The target is a VOC family protein from Actinomycetota.

Target sequence: MSHTHSTGQRTKSTAALSMVNIDSADPARLARFYAAAFGWEVTYSDENYGMVEGDGIKIGFGKIEGFRPAQWPDEAGTKRFHLDLQVDDLDEAAESLCAIGASQPEFQPGAGRWRVLLDPDGQPFCLSPRPEATS

Starting binder: GKQRQRFVDGEYSVYAVTEPDGDNEVVKLLIYDINDTSLSPAVAITVKPAKDLPKPKDDAGRLKVHKKLAKKEIKKIEAAQ

This is the structural model for those sequences.
Amino acid sequence: MSHTHSTGQRTKSTAALSMVNIDSADPARLARFYAAAFGWEVTYSDENYGMVEGDGIKIGFGKIEGFRPAQWPDEAGTKRFHLDLQVDDLDEAAESLCAIGASQPEFQPGAGRWRVLLDPDGQPFCLSPRPEATS
Amino acid sequence: GKQRQRFVDGEYSVYAVTEPDGDNEVVKLLIYDINDTSLSPAVAITVKPAKDLPKPKDDAGRLKVHKKLAKKEIKKIEAAQ
Repeated sequence: MSHTHSTGQRTKSTAALSMVNIDSADPARLARFYAAAFGWEVTYSDENYGMVEGDGIKIGFGKIEGFRPAQWPDEAGTKRFHLDLQVDDLDEAAESLCAIGASQPEFQPGAGRWRVLLDPDGQPFCLSPRPEATS
Repeated sequence: GKQRQRFVDGEYSVYAVTEPDGDNEVVKLLIYDINDTSLSPAVAITVKPAKDLPKPKDDAGRLKVHKKLAKKEIKKIEAAQ
């Protein structure tokens, strides 16, 4: 008694995730940043929209007039979503990402176990060690 | 003293901010569980320091106030678990 399709696709699902969209002050810049961070391709870029694709995932960046990043620390509790990135080494990854446009804020609640960075639009995201990493 | 301070208490990271509130002061506390990468604090609260606490003259005094207030909130978290 098997329900498996030979296609390997999203059998028995109501919907397929098409992409994640992230608000941005500068979509082209943010697309370049994340494409470099992930080793993905920028598949669309203009003044108002950017898109990166890799590993079967699409992320779009749409321009918002008057964009304001979530605060960090988020004193107002307005942050909804953030990206979690797995890395081999927190210090090396933070250095590399800051070299291409991220910044590291002083407040680090992870206490060395994980790292908060801000992307080029000032939005916070997390770096975490890979679970199997031995460094 | 510094109006914003940060410190660790056990398994919690604390960001504490003292701000004016009219003629008084209030303290905002953001208390994060070190094991939680959600970037959402376990506690986000604004409290008034007790009137009987000495007004801080320096960073060390302000830190003592912030730590006392945070410890009270952390104990509430722990009691609720």

Nothing here is measured: all structures and outcomes are computed predictions.

## Candidate 1

The binder changes are R to I at position 6 and L to E at position 30. R6 contacts target F107 and forms a salt bridge with target E106, while L30 rests on target P73 and E75. Does the pair give better predicted affinity than the starting design has?

Result: No, poorer predicted affinity. No reliable binding arrangement emerges. Losing a salt bridge and placing an acid beside target E75 may both hurt.

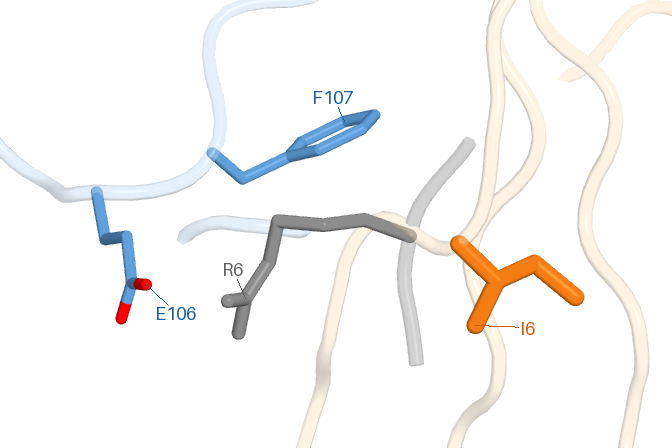
R to I at position 6, overlaid on the earlier pose, with the old side chain gray, the new one orange and target E106 and F107 blue. These views use one predicted model apiece and draw its polar contacts as dashes; the text follows the consensus of the predictions, so the two can differ.

## Candidate 2

This candidate has R to S at position 6 and D to P at position 36. R6 engages target E106 and F107, and D36, in a loop, grazes target W114. Does it retain less predicted affinity than the running best?

Result: No, it is predicted to hold more, and both changes carry forward. S6 keeps only target F107. Binder K2 pairs with target E75 and binder L39 reaches target V116, though binder T37 loses its backbone hydrogen bond to target H82. Proline may stiffen the loop, but neither change is isolated.

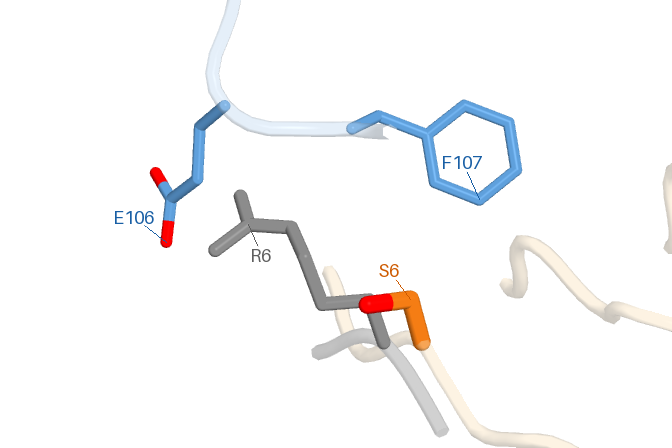
R to S at position 6, with target E106 and F107.

## Candidate 3

Binder S13 touches target P109 and hydrogen-bonds to its backbone, while L30 now skims target P73, D74 and E75. Do S to G at position 13 and L to I at position 30 compromise predicted recognition?

Result: Yes, predicted recognition is severely compromised, with no dependable placement on the target. Glycine removes the bonding hydroxyl and may loosen the second strand.

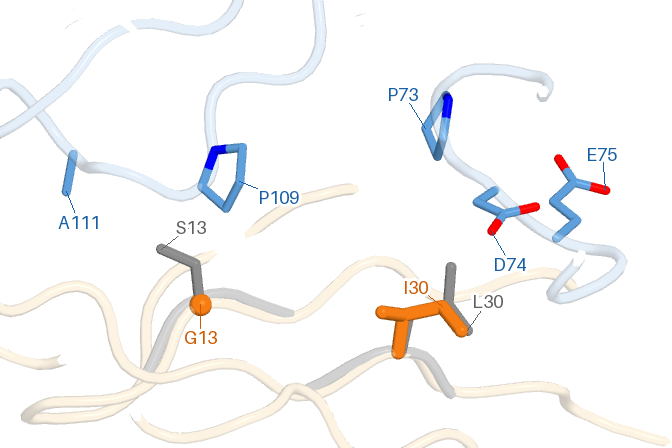
S to G at position 13 and L to I at position 30, overlaid on the earlier pose near target E75 and P109.

## Candidate 4

Here S to G at position 13 joins L to M at position 30 and S to N at position 38. S13 bonds to target P109, L30 skims target P73 through E75, and S38 grazes target W114. Does predicted affinity improve?

Result: No, predicted affinity is poorer. M30 settles against target E75 and N38 brushes target H82 and W114, but G13 loses the hydrogen bond. That loss plausibly contributes, since both glycine candidates fall behind.

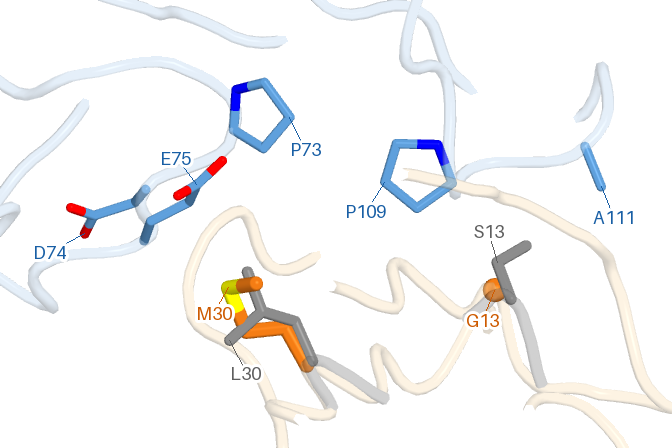
L to M at position 30 and S to G at position 13, with target E75 and P109.

## Candidate 5

Binder P36 grazes target W114, and I45, on the fourth strand, has no lasting target contact. With P to D at position 36 and I to T at position 45, does the binder retain less predicted affinity?

Result: No, it is predicted to hold more and becomes the running best. Neither position gains a contact, so the interface leaves the improvement unexplained.

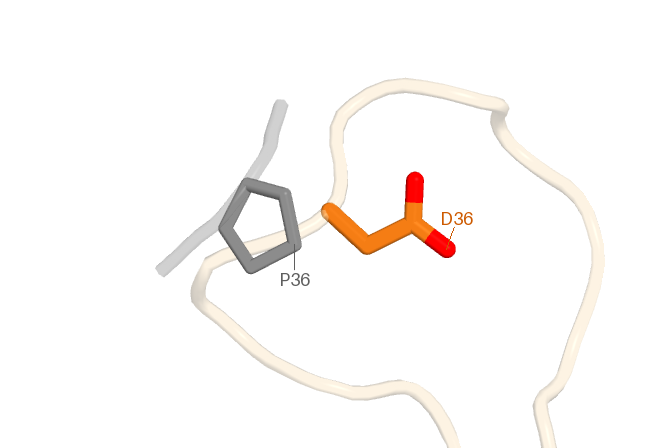
P to D at position 36, with no target residue close enough to draw.

## Candidate 6

Binder S6 lies against target F107, while A79, in the helix, makes no steady contact. Do S to H at position 6 and A to K at position 79 compromise predicted recognition?

Result: Yes, predicted recognition suffers greatly. H6 keeps target F107 and adds a hydrogen bond to target E106, while binder T37 slips off target W114. The cause is unclear, but added bonds evidently do not guarantee improvement.

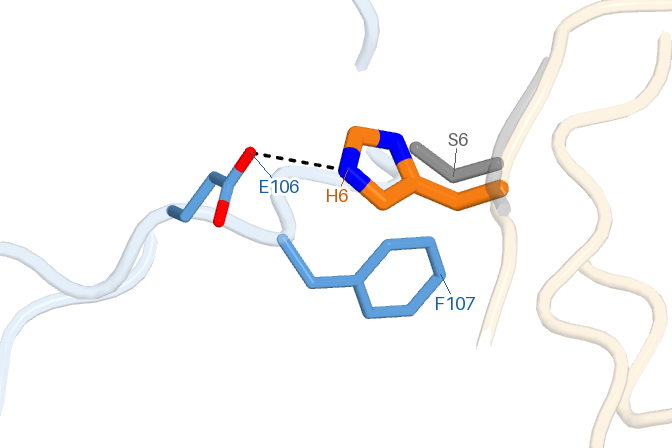
S to H at position 6, with target E106 and F107.

## Candidate 7

Binder E11 forms a salt bridge from a loop to target R113, and helix residue H66 has no steady partner. Do E to D at position 11 and H to L at position 66 give better predicted affinity?

Result: No, about equal predicted affinity, so the running best stands. The shorter D11 loses the salt bridge, suggesting that this pairing is dispensable.

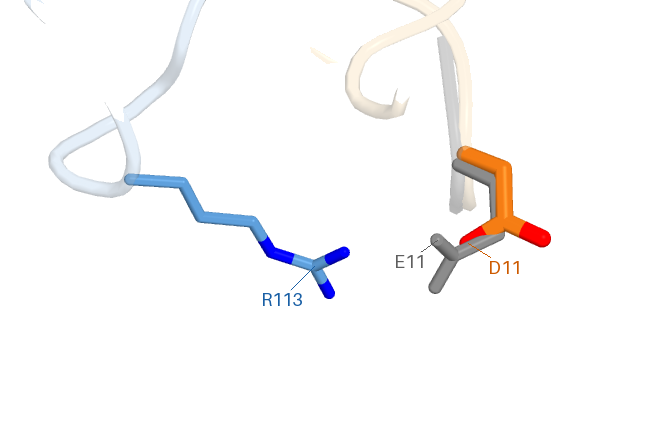
E to D at position 11, with target R113.

## Candidate 8

The changes are A to V at position 16 and H to V at position 66, where neither old residue consistently meets the target. Does this variant retain less predicted affinity?

Result: No, it is predicted to retain about the same, and is not kept. Neither valine engages the target, which may explain the tolerance.

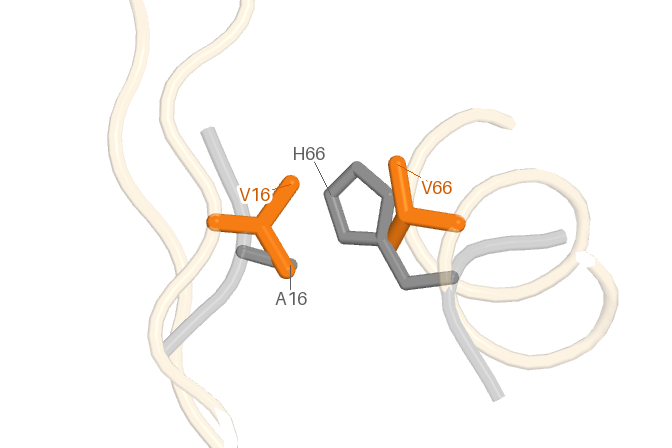
A to V at position 16 and H to V at position 66, with no target residue nearby.

## Candidate 9

Binder K28 touches target E75 and hydrogen-bonds to its backbone. L39 nestles among target W72, K79, H82, W114 and C126. Do K to I at position 28 and L to Y at position 39 compromise predicted recognition?

Result: Yes, predicted recognition is badly compromised. I28 loses the bond. Y39 keeps target W114 and C126 but trades the other partners for target D84, so tyrosine may be too bulky for this pocket.

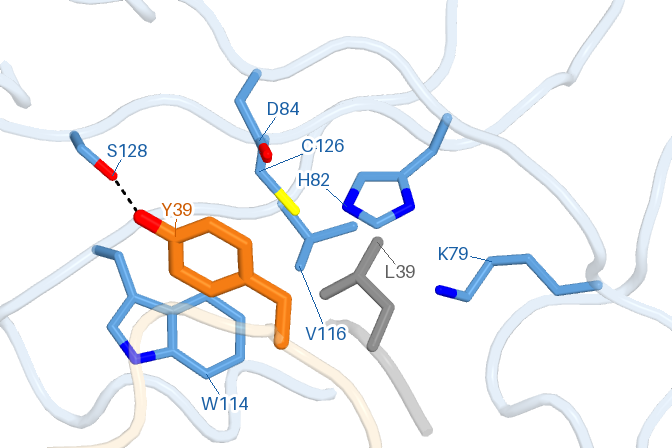
L to Y at position 39, with target K79, H82, D84, W114 and C126.

## Candidate 10

Binder T18 has no steady target contact, and L30, on the third strand, leans on target E75. Do T to S at position 18 and L to H at position 30 give better predicted affinity?

Result: Yes, better predicted affinity, and both carry forward. H30 still meets target E75. Binder T37 gains a hydrogen bond to target D84, while binder K28 loses its bond to target E75. Polar histidine may suit this acidic neighbour better than leucine does.

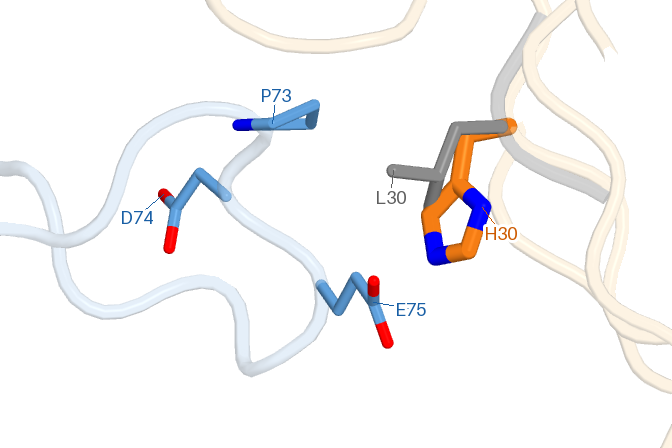
L to H at position 30, with target P73, D74 and E75.

## Candidate 11

Binder H30 touches target E75, whereas loop residue K51 has no regular partner. With H to L at position 30 and K to S at position 51, does the binder retain less predicted affinity?

Result: Yes, it is predicted to retain less. L30 touches target E75 and binder K28 regains its bond there, but binder T37 loses target D84. This reversal suggests that H30 indirectly supports the loop's hydrogen bond.

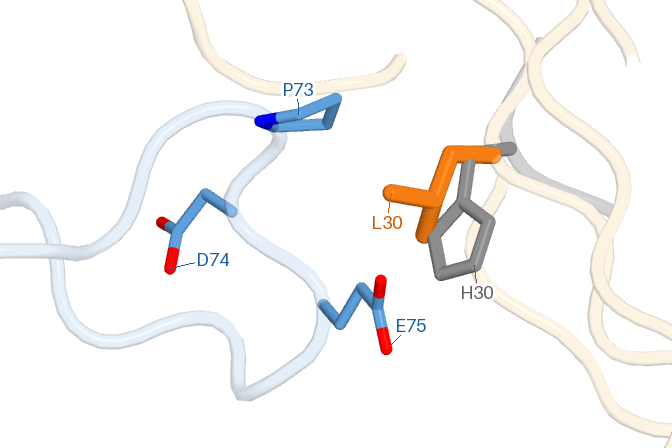
H to L at position 30, with target P73, D74 and E75.

## Candidate 12

Binder E11 pairs with target R113, and the S38 backbone bonds to target K79. Do E to K at position 11 and S to V at position 38 compromise predicted recognition?

Result: Yes, predicted recognition falls sharply. Both interactions vanish, and binder L39 loses target P124 and F125. Lysine may repel target R113, and branched valine may distort the loop.

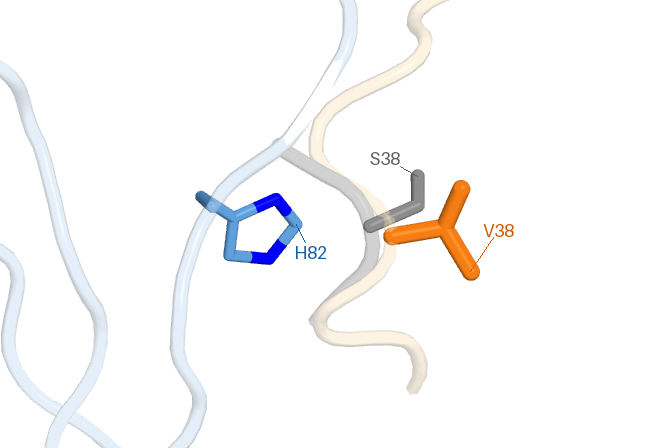
S to V at position 38, with target H82.

## Candidate 13

This candidate combines A to V at position 16, H to L at position 30 and T to I at position 46. Of the old residues, only H30 steadily touches the target, at E75. Does predicted affinity improve?

Result: No, predicted affinity is far poorer. L30 merely brushes target D74 and E75, and binder T37 and S38 lose their bonds to target H82, D84 and K79. A shifted loop is a plausible cause.

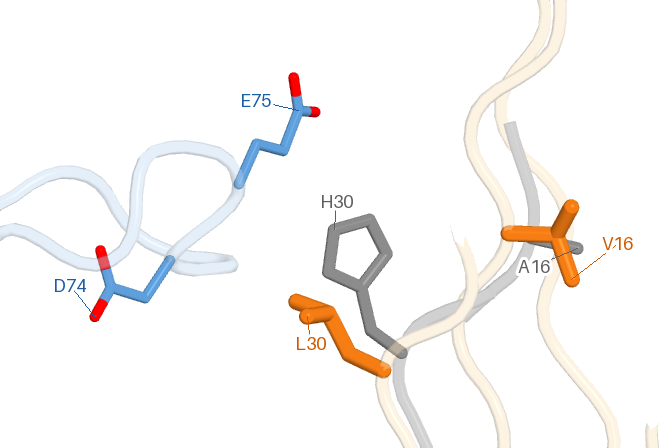
H to L at position 30 and A to V at position 16, with target D74 and E75.

## Candidate 14

Binder V8 grazes target A111. Y15 lies against target P73, E75 and F107, hydrogen-bonding to the glutamate. With V to Y at position 8 and Y to L at position 15, does the binder retain less predicted affinity?

Result: Yes, it is predicted to retain less. Y8 bonds to the backbone of target Q108, but L15 loses target E75 and binder Y32 loses target W72. The ring and hydroxyl of Y15 probably outweigh the new bond.

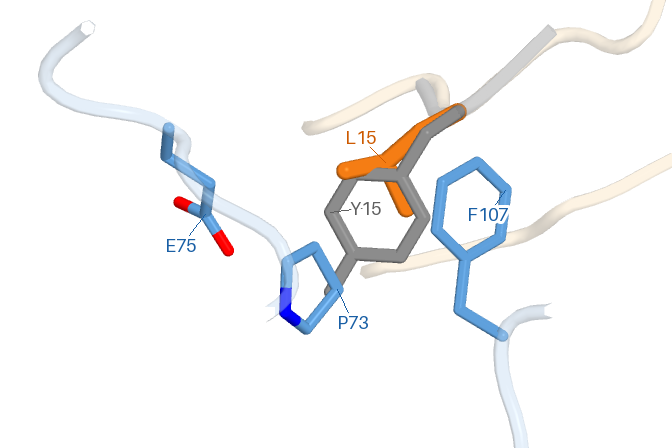
Y to L at position 15, with target P73, E75 and F107.

## Candidate 15

Binder T37 bonds to target H82 and D84 and rests on target W114, while K55 makes no lasting contact. Do T to K at position 37 and K to A at position 55 compromise predicted recognition?

Result: Yes, predicted recognition is compromised. K37 keeps only target W114. Despite its positive charge, lysine seems too long to pair with target D84 here.

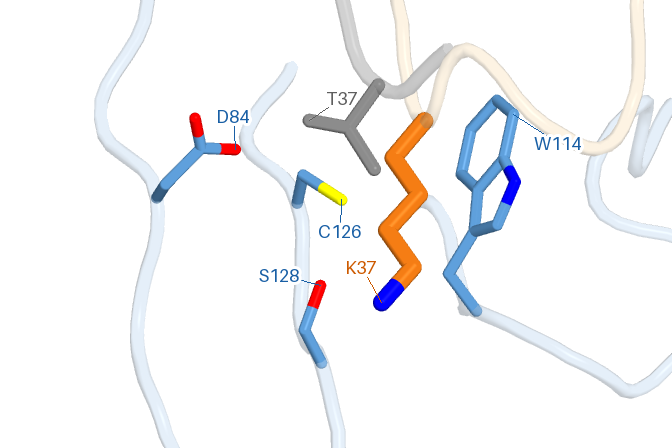
T to K at position 37, with target D84, W114, C126 and S128.

## Candidate 16

On the binder's second strand, S13 bonds to target P109 and V17 touches target E75. Do S to I at position 13 and V to R at position 17 give better predicted affinity?

Result: No, far poorer predicted affinity, and the complex's arrangement is uncertain. Isoleucine, like glycine, lacks serine's hydroxyl, a likely shared defect, though arginine may also contribute.

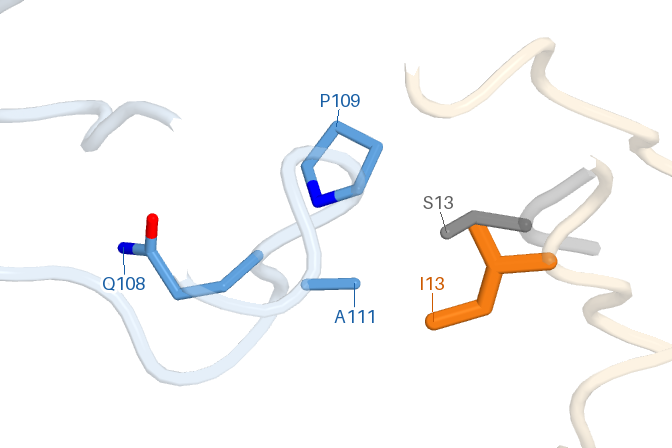
S to I at position 13, overlaid on the earlier pose near target Q108, P109 and A111.

## Candidate 17

Here H to L at position 30 accompanies V to I at position 43 and D to K at position 59. Only H30 has a steady partner, target E75. Does this variant retain less predicted affinity?

Result: Yes, it is predicted to retain less. L30 only skims target P73 through E75, and I43 and K59 gain no contacts. Binder T37 again loses target D84, which may explain the decline.

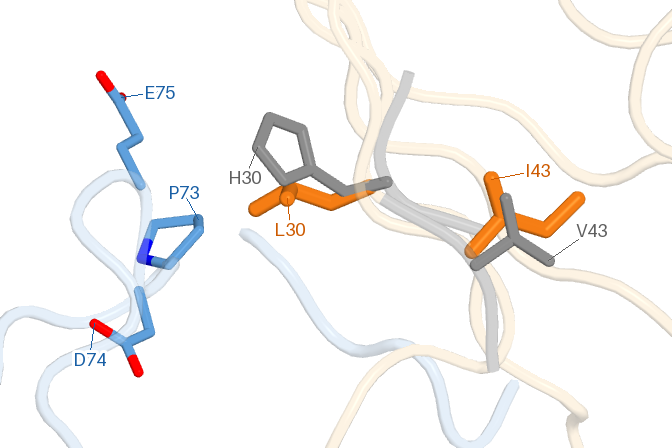
H to L at position 30 and V to I at position 43, with target P73, D74 and E75.

## Candidate 18

Binder R4 pairs with target E75, I34 touches target A111 and R113 and bonds through its backbone to target W114, and L39 fills the pocket. Do R to Q at position 4, I to L at position 34 and L to V at position 39 compromise predicted recognition?

Result: Yes, predicted recognition is severely compromised, leaving no trustworthy placement. Valine may underfill the pocket, but the lost charge or the reshaped position 34 could matter too.

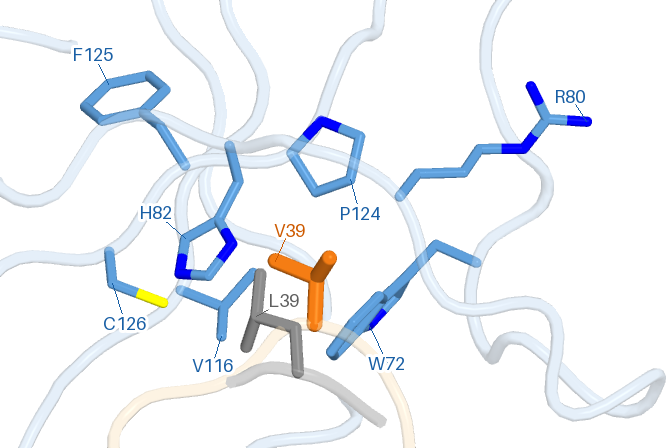
L to V at position 39, overlaid on the earlier pose near target W72, H82, P124 and C126.

## Candidate 19

The changes are Q to H at position 3, A to V at position 16 and D to K at position 59. None of the old residues steadily contacts the target. Does predicted affinity improve on the running best?

Result: Yes, better predicted affinity, and all three are kept. None gains a target contact itself, but binder K2 pairs with target E75 and binder T37 reaches target C126. Other contacts fade, including binder H30 with target E75, so the reason remains unclear.

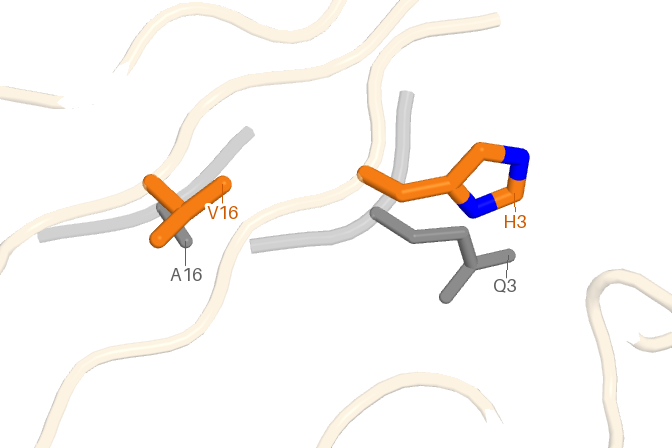
Q to H at position 3 and A to V at position 16, with no target residue nearby.

## What the predictions favor

Candidate 19 is the overall best, predicted to be far better than the start. It differs from the start by carrying H3, S6, V16, S18, H30, T45 and K59.

Final binder: GKHRQSFVDGEYSVYVVSEPDGDNEVVKLHIYDINDTSLSPAVATTVKPAKDLPKPKDKAGRLKVHKKLAKKEIKKIEAAQ

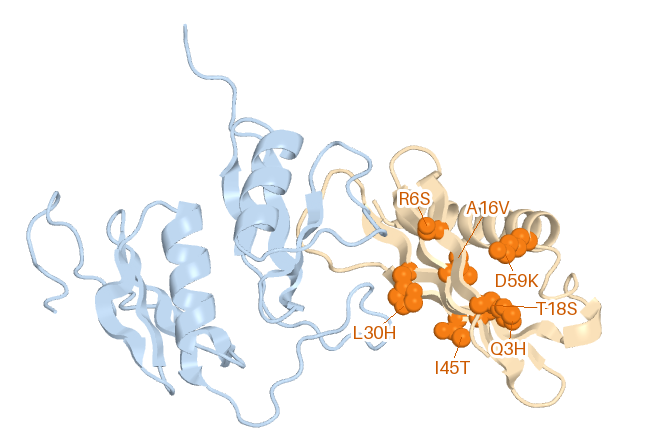
The final complex, with the target pale blue, the binder pale orange and side chains that differ from the start as orange spheres.

Because every candidate combines changes, preferences at single positions are inferences. In the binder's main contact loop, the predictions favor leucine at 39 for the pocket lined by target W72, H82, W114 and C126, and a short hydroxyl side chain at 37 for target D84. Nearby, binder I34 and N35 hold the target around R113.

On the strands, they favor serine at 13 for the backbone of target P109, and tyrosine at 15 for target P73, E75 and F107, with binder Y32 covering target W72, F107 and P109. Small serine suits position 6. Around acidic target E75, they favor positive side chains at 2 and 4 and histidine over leucine at 30.

The predictions argue against tyrosine or valine at 39, losing the hydroxyl at 13, 15 or 37, valine at 38, and like charges facing target E75 or R113.